Q: The target is an ABM domain-containing protein from Desulfosarcina: MITILFSVRVVDGKVEAFHEFAEQATPLSRADDGCLGYVFHQQKDDPRNFVLREQWRDKEALAEHIKHLIAVFGPPKPGEQLPASMTALCESFDLKFYNVIGD

The starting nanobody, numbered sequentially along its chain, is: QVQLAETGGGLVQPGGARTLSCAASESVSSLYSMGWYRQAPGKPRELVAEISQDGTTKYGDSLKGRFTISRDNAANTVNLQMNNLAPEDTALYYCNALVINEDGYKNYWGQGTQVTVSS

A model of the two together, with the target as the first chain:
Amino acid sequence: MITILFSVRVVDGKVEAFHEFAEQATPLSRADDGCLGYVFHQQKDDPRNFVLREQWRDKEALAEHIKHLIAVFGPPKPGEQLPASMTALCESFDLKFYNVIGD
Amino acid sequence: QVQLAETGGGLVQPGGARTLSCAASESVSSLYSMGWYRQAPGKPRELVAEISQDGTTKYGDSLKGRFTISRDNAANTVNLQMNNLAPEDTALYYCNALVINEDGYKNYWGQGTQVTVSS
């Protein structure tokens, strides 16, 4: 099982656009084979901050999801890892893999 | 780290053909997938073709039938055969590779090779 936290600070004036992206990305990601969870969260006292928690059965499920995101949202810029259409909404972001504590 | 080097770009007349080649610093059969993307001036980068480790291929929506991706394990390359080229195929063509394991993933990109279709 693979657990990822993706943290974003959205560009000022782009919060609604990111919220719409999150609403679009959620059902298509949850429908991908091997998706065990895919939930965006918006920080209550600073609405420009978001966290996505995603979980995947294995590396193959995650790989096919990455390819699906690129097919839907376009490829990354050179040297980057996330679709350019998505990172254009972000002032900053961080994507990290986590071990689960307390299975 | 995976290094990718594209070759085969250049000037070609409409209706012509060209083969692009991407050499990888690691075995092409051990990468999760390799592929080709292109970017025309003022447009976003788009998928042209990809080949997965298991040999499964995928093509951009309007490119199927004119373009063929293949893997050459002996030469350690992934090749894009482009037929019946038109001015709208003018773009910078990038090789891509995906490496993925339980602890992370990374896309690698080449520097790109220019294909220019002009009369």

A: All structures and binding outcomes here are computed predictions, plausible but not measured.

Q: The first variant carries N101S and K106R in the binder's CDR3 loop. N101 grazes target I2, K59 and F97, and K106 rests against target Q81. How should it rank against the starting design?

A: Above it in predicted binding, so it becomes the running best. Both new side chains keep the old partners, leaving the gain unexplained.

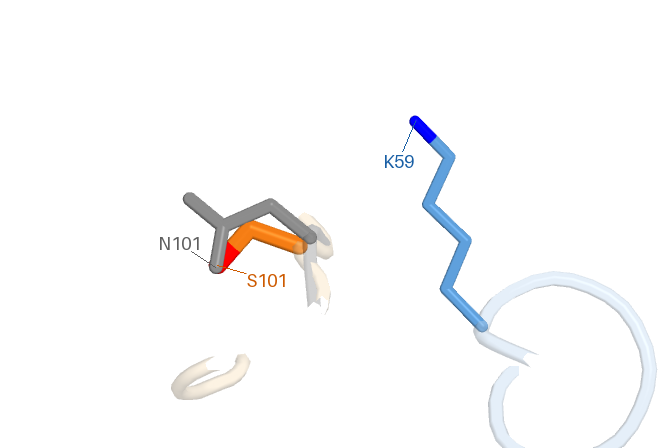
N101S near target K59, with the old side chain gray, the new one orange and the target blue. Throughout, dashed lines are the polar contacts of just the one model drawn; some don't hold up in repeat predictions, and the text doesn't count them.

Q: Evaluate E102D, D103T and N107S. E102 contacts target I2, D103 skims target F97, and N107 has a backbone hydrogen bond with target Q81.

A: This variant probably underperforms the running best. The modelled I2 contact and Q81 bond disappear, binder Y32 loses its hydrogen bond to target E64, and binder I100 leaves target L62. That general loosening may be the cause, though no mutation can be singled out.

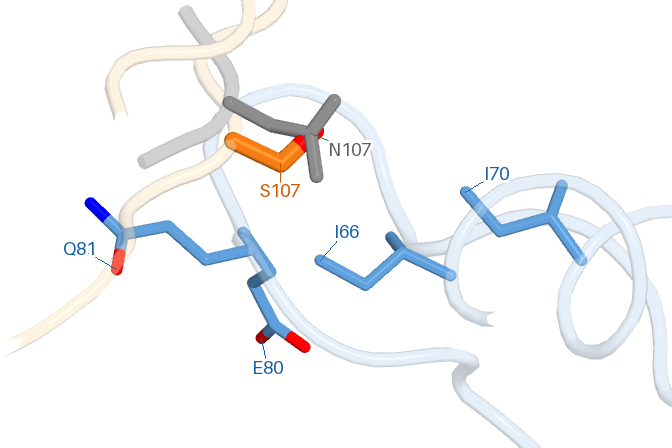
N107S with target I66, I70, E80 and Q81.

Q: Do L31F, T56R, R106G and N107S cost any binding? L31 and T56 have no steady partners, while R106 and N107 both engage target Q81.

A: No, predicted binding improves, and all four carry forward. The pose shifts: S107 meets target I70 and bonds backbone to backbone with Q81, while binder L98 and I100 reach target I66. G106 only brushes Q81, and F31 and R56 stay unengaged. Glycine and serine together may let CDR3 settle closer, though N107S also appears in the previous, losing variant.

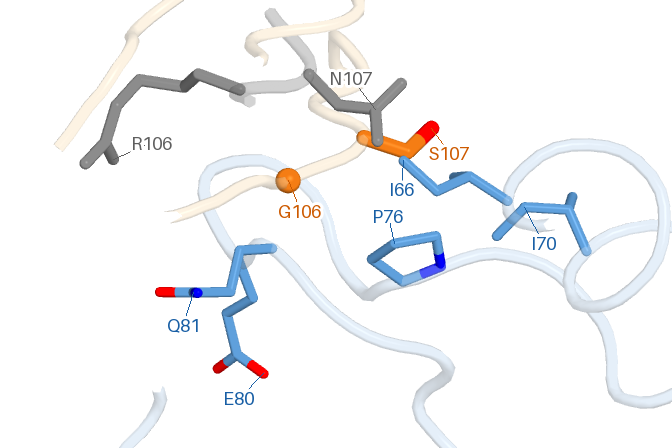
N107S and R106G with target I66, I70 and Q81.

Q: Do Y32F, L98K and G106D give better affinity? Y32 lies against K59 and A63 on a target helix, L98 against its A63 and I66, and G106 grazes target Q81.

A: No, predicted affinity is far poorer, and no reliable pose emerges. Lysine may bring charge onto a nonpolar patch, but there are no trustworthy contacts to check.

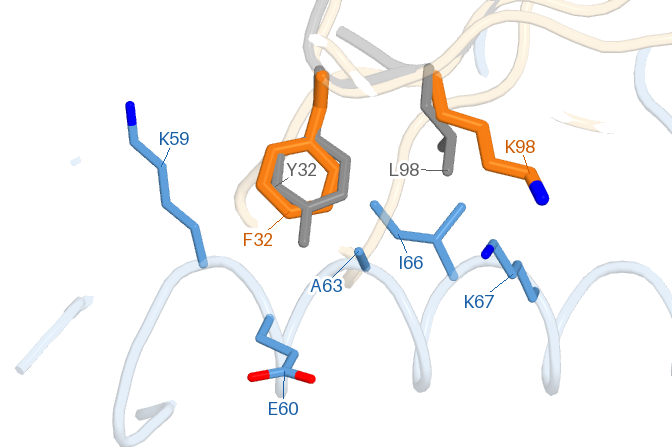
Y32F and L98K laid onto the earlier pose, near target K59, A63 and I66.

Q: How should E102R, Y105R and Y108S rank? E102 grazes target F97, and Y108 covers target loop residues G79, E80 and Q81. Y105 nestles in a hydrophobic pocket of target I4, L62, I66, L95 and F97, hydrogen bonding to target E54 and Q81.

A: Below the running best in predicted binding. R105 keeps the hydrophobic neighbors and forms a salt bridge with target E54, and R102 still skims F97. However, S108 hardly reaches the loop, and binder W109 loses a backbone bond to target G79. The new charge pair may not repay burying arginine and loosening the loop.

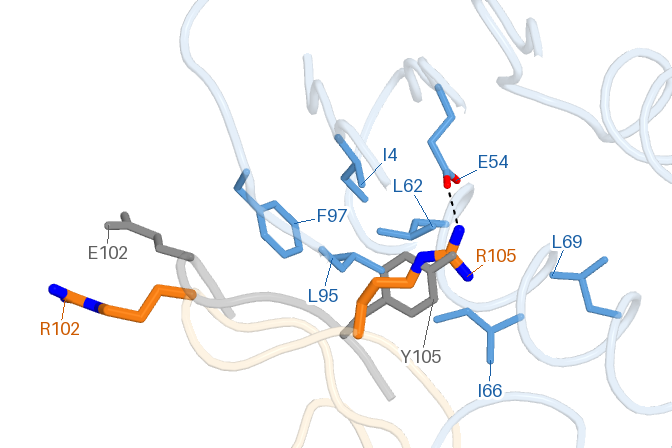
Y105R and E102R with target E54, L62, I66 and F97.

Q: Evaluate Y32R, S101I, E102K and G104F. Y32 contacts target K59 and A63; the others skim target F97, and G104 also target L95.

A: This variant probably falls far short of the running best, with no dependable predicted placement. Added positive charge near target K59, or added bulk in CDR3, could contribute.

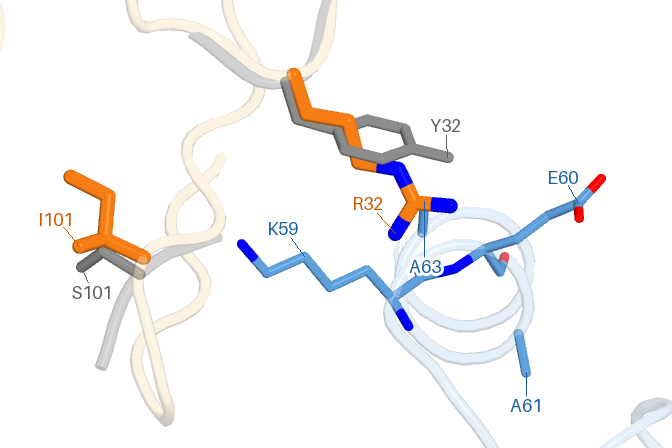
Y32R and S101I laid onto the earlier pose, near target K59, E60 and A63.

Q: Do Y32T, E50I, D103S and Y105S cost anything? Y32 sits on the helix, E50 forms a salt bridge with target K67, D103 brushes target L95, and Y105 fills the pocket.

A: Yes, predicted binding falls steeply, and the binder's position is uncertain. Serine presumably cannot fill that hydrophobic pocket, and isoleucine cannot form a salt bridge.

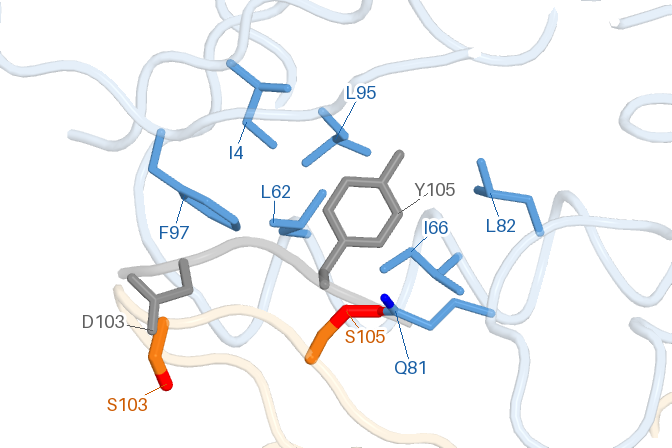
Y105S and D103S near target L62, I66, L95 and F97.

Q: Do L98F, S107N and Y108W improve affinity? L98 contacts target A63 and I66, S107 target I70 and Q81, and Y108 the target loop.

A: No, predicted affinity is about equal, so the running best stays. F98 adds target K67 and binder Y32 regains its bond to target E64, but N107 leaves I70 and W108 only skims Q81. Gains and losses may cancel.

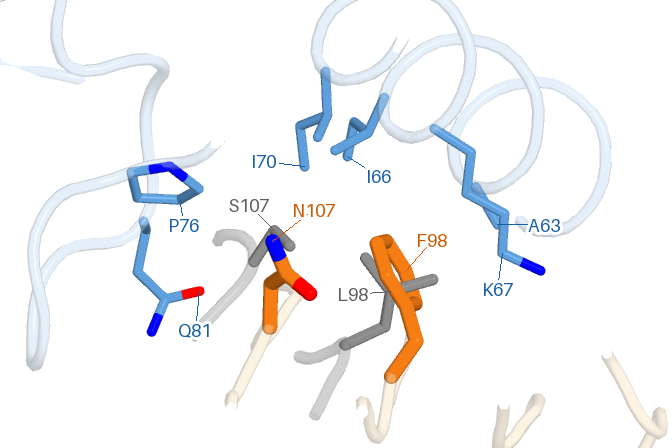
S107N and L98F with target A63, I66, K67 and Q81.

Q: How should Y32F, I100L and Y105K rank? Y32 sits on the helix, Y105 in the pocket, and I100 against target K59, L62, A63, I66 and F97.

A: Far below the running best, without a credible predicted pose. Charge in the pocket and altered branching beside it may both hurt.

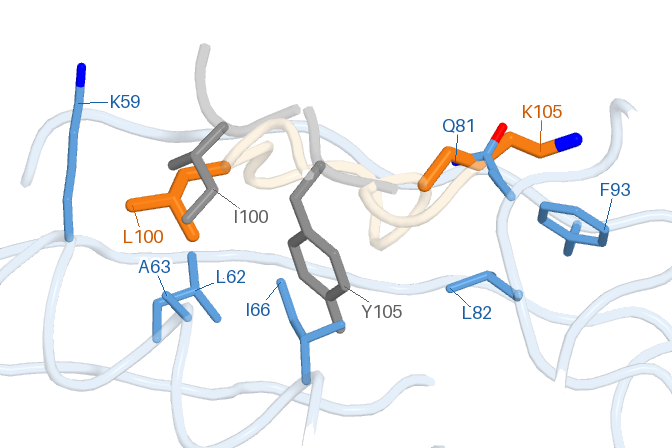
Y105K and I100L laid onto the earlier pose, near target L62, I66 and Q81.

Q: Evaluate Y32M and I100A. Both old residues contact target K59 and A63.

A: This variant probably underperforms badly, with no settled pose in the predictions. Losing an aromatic ring and most of isoleucine's bulk likely leaves the helix poorly covered.

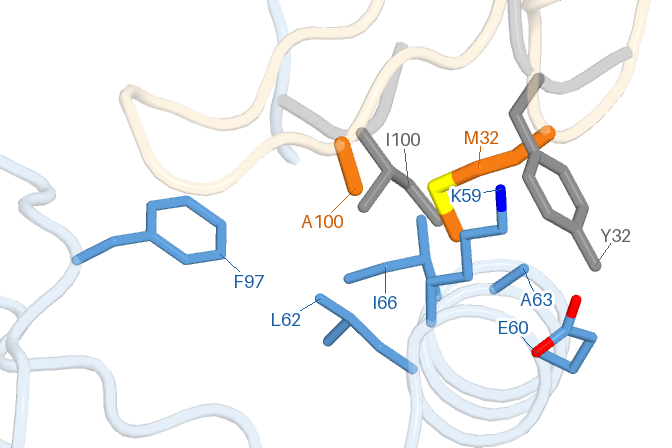
I100A and Y32M with target K59, L62, A63 and I66.

Q: Do Y32L, G106Y and S107T cost binding? Y32 contacts the helix, G106 brushes target Q81, and S107 engages target I70 and Q81.

A: Yes, the predicted loss is large and the placement unreliable. Added bulk might disturb the backbone pairing with Q81, although replacing Y32 could matter as much.

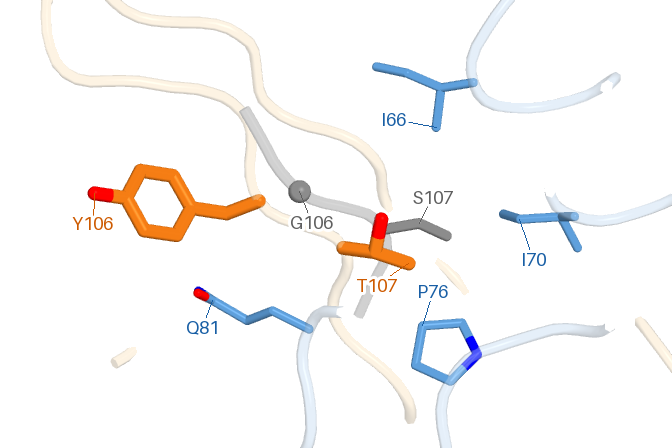
S107T and G106Y with target I66, I70 and Q81.

Q: Do Y32F, G106I and Y108Q give better affinity? Y32 meets target K59 and A63, G106 grazes target Q81, and Y108 covers the target loop.

A: No, predicted affinity is far poorer, with no convincing pose. Every variant replacing Y32 so far fares this way, suggesting that tyrosine matters, but none changes it alone.

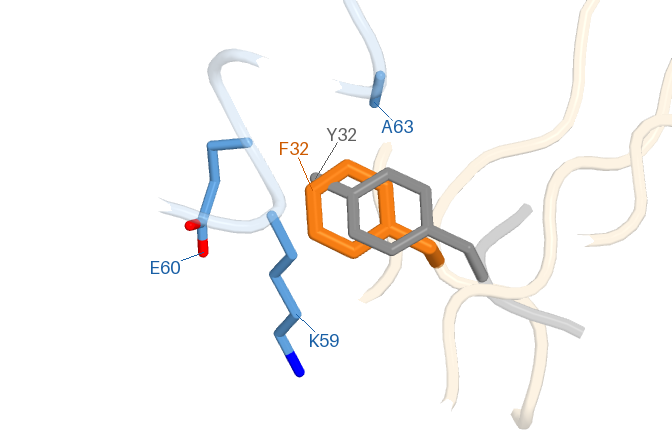
Y32F with target K59, E60 and A63.

Q: How should L98Y, S101L and Y105D rank? L98 contacts target A63 and I66, S101 skims target F97, and Y105 fills the pocket.

A: Far below the running best, with the predicted placement unresolved. A short, negative aspartate seems ill suited to a hydrophobic pocket bordered by target E54.

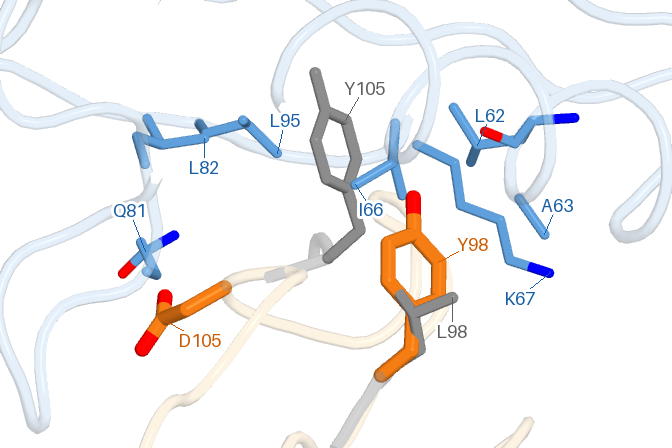
Y105D and L98Y laid onto the earlier pose, near target L62, A63 and I66.

Q: Evaluate E102D, D103T and S107D. E102 grazes target F97, D103 target L95, and S107 engages target I70 and Q81.

A: It is predicted to outperform the running best and replaces it. T103 bonds backbone to backbone with F97, D107 adds target I66 while keeping its other partners, and binder Y105 gains target L82 but loses its E54 bond. Extra backbone pairing may help. E102D and D103T also appear in an earlier losing variant, so context seems important.

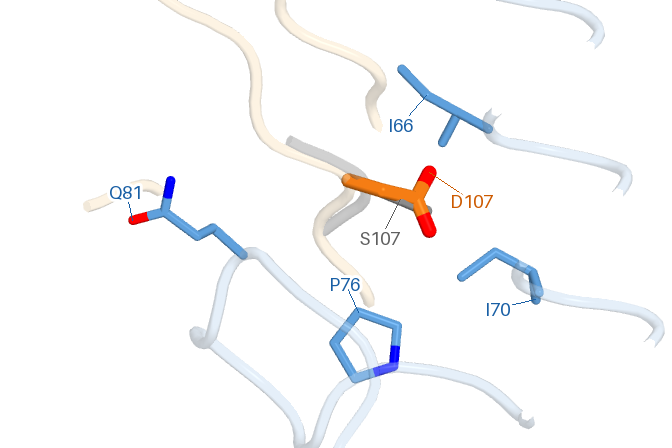
S107D with target I66, I70, P76 and Q81.

Q: Do I100L, S101H and D107E cost anything? I100 contacts target K59, L62, A63 and F97; S101 brushes F97; D107 engages target I66, I70 and Q81.

A: Yes, predicted binding drops sharply. L100 keeps only K59, and the backbone bonds from binder positions 103, 105 and 107 vanish. A new salt bridge from binder D102 to K59 apparently cannot compensate for the poorer fit.

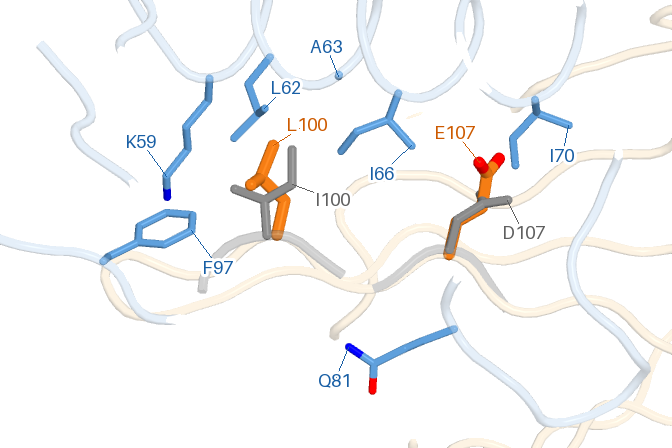
D107E and I100L with target K59, I66, I70 and Q81.

Q: Do S30R, S52L, G104T and D107S improve affinity? S30 and S52 lack steady partners, G104 skims target L95 and F97, and D107 engages target I66, I70 and Q81.

A: Yes, predicted affinity is better, making this the running best. T104 hydrogen bonds to Q81, S107 keeps the backbone bond, and R30 and L52 remain unengaged. Binder K58 forms a salt bridge with target E64, and Y105 regains its bond to target E54. These polar links may outweigh the lost bond between binder T103 and target F97.

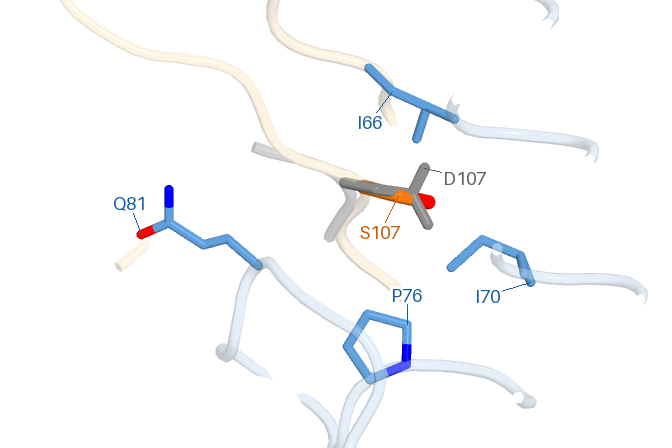
D107S with target I66, I70, P76 and Q81.

Q: How should D102V, Y105W, S107Y and Y108E rank? D102 grazes target F97, Y105 fills the pocket, S107 bonds to target Q81, and Y108 covers the loop.

A: Far below the running best in predicted binding. W105 loses target I4, E54, L62 and L95, Y107 trades the Q81 bond for target I70, and E108 only brushes target G79. Tryptophan may be too broad to seat fully.

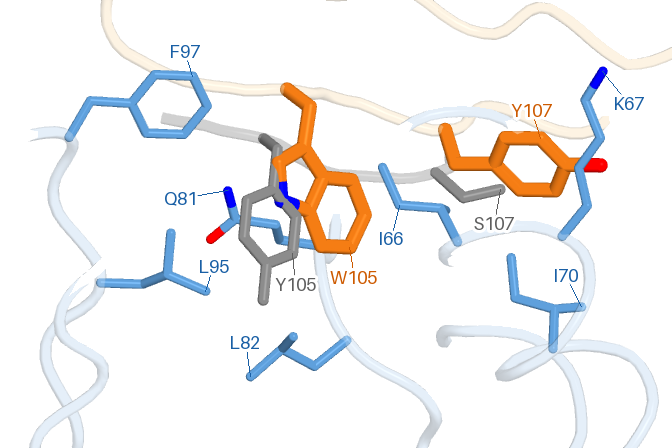
Y105W and S107Y with target I66, I70, Q81 and F97.

Q: Evaluate L98M, Y105H and Y108H. L98 contacts target A63 and I66, Y105 reaches target E54 in the pocket, and Y108 spans target G79 to Q81.

A: It is expected to underperform greatly. M98 adds target K67, but H105 loses target I4, E54 and L82, and H108 holds only Q81. The smaller rings likely cover too little surface.

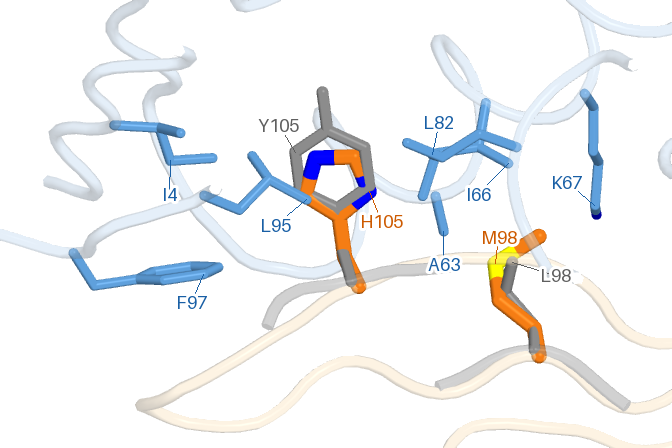
Y105H and L98M with target I4, I66, K67 and F97.

Q: Do E50Q, Y105L, G106F and Y108T cost binding? E50 pairs with target K67, Y105 fills the pocket, G106 skims target Q81, and Y108 covers the loop.

A: Yes, much predicted binding is lost. Q50 keeps only a hydrogen bond to K67, L105 misses target I4, E54 and L82, and T108 disengages. F106 leans on Q81, but binder T104 and S107 lose their bonds to it. Hydrophobic contact alone seems insufficient.

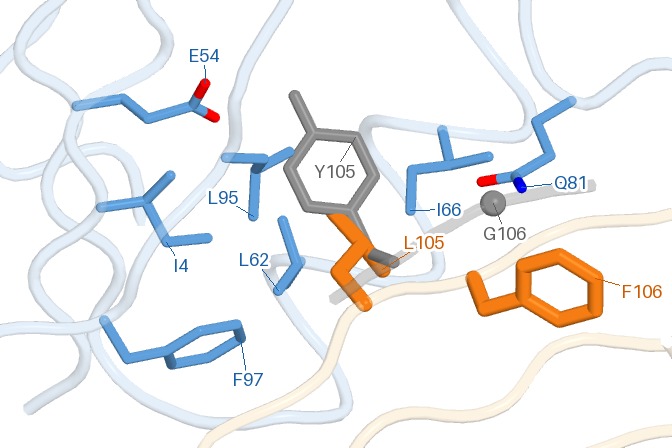
Y105L and G106F with target E54, I66, Q81 and F97.

Q: Which design is best overall?

A: The one completed by S30R, S52L, G104T and D107S, predicted to bind far better than the start, with a confidently modelled interface: QVQLAETGGGLVQPGGARTLSCAASESVSRFYSMGWYRQAPGKPRELVAEILQDGRTKYGDSLKGRFTISRDNAANTVNLQMNNLAPEDTALYYCNALVISDTTYGSYWGQGTQVTVSS

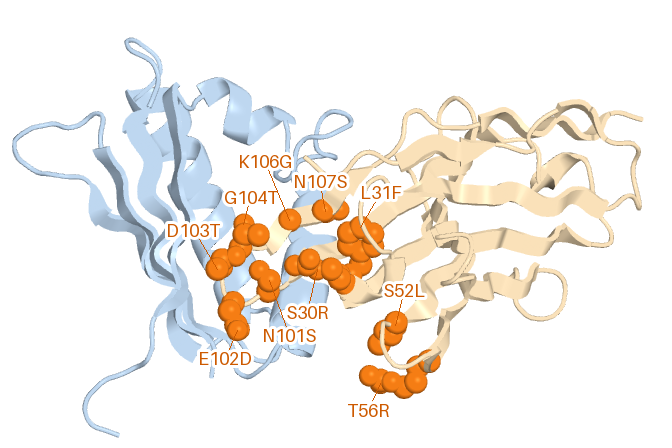
The final complex, target pale blue and binder pale orange, with side chains that differ from the start as orange spheres.

Q: What does this target want from a binder?

A: The predictions favor tyrosine at binder position 105, filling the hydrophobic pocket and bonding to target E54. Binder Y32, L98 and I100 supply aromatic and aliphatic cover for the helix, while E50 and K58 complement target K67 and E64. Along the target loop, the predictions favor small binder residues at 104, 106 and 107, hydrogen bonds to target Q81, and large aromatics at 108 and 109.

They disfavor replacing Y32 or Y105, reshaping I100, shrinking Y108, and trading close fit for a salt bridge. Since the mutations come in groups, each preference remains an inference.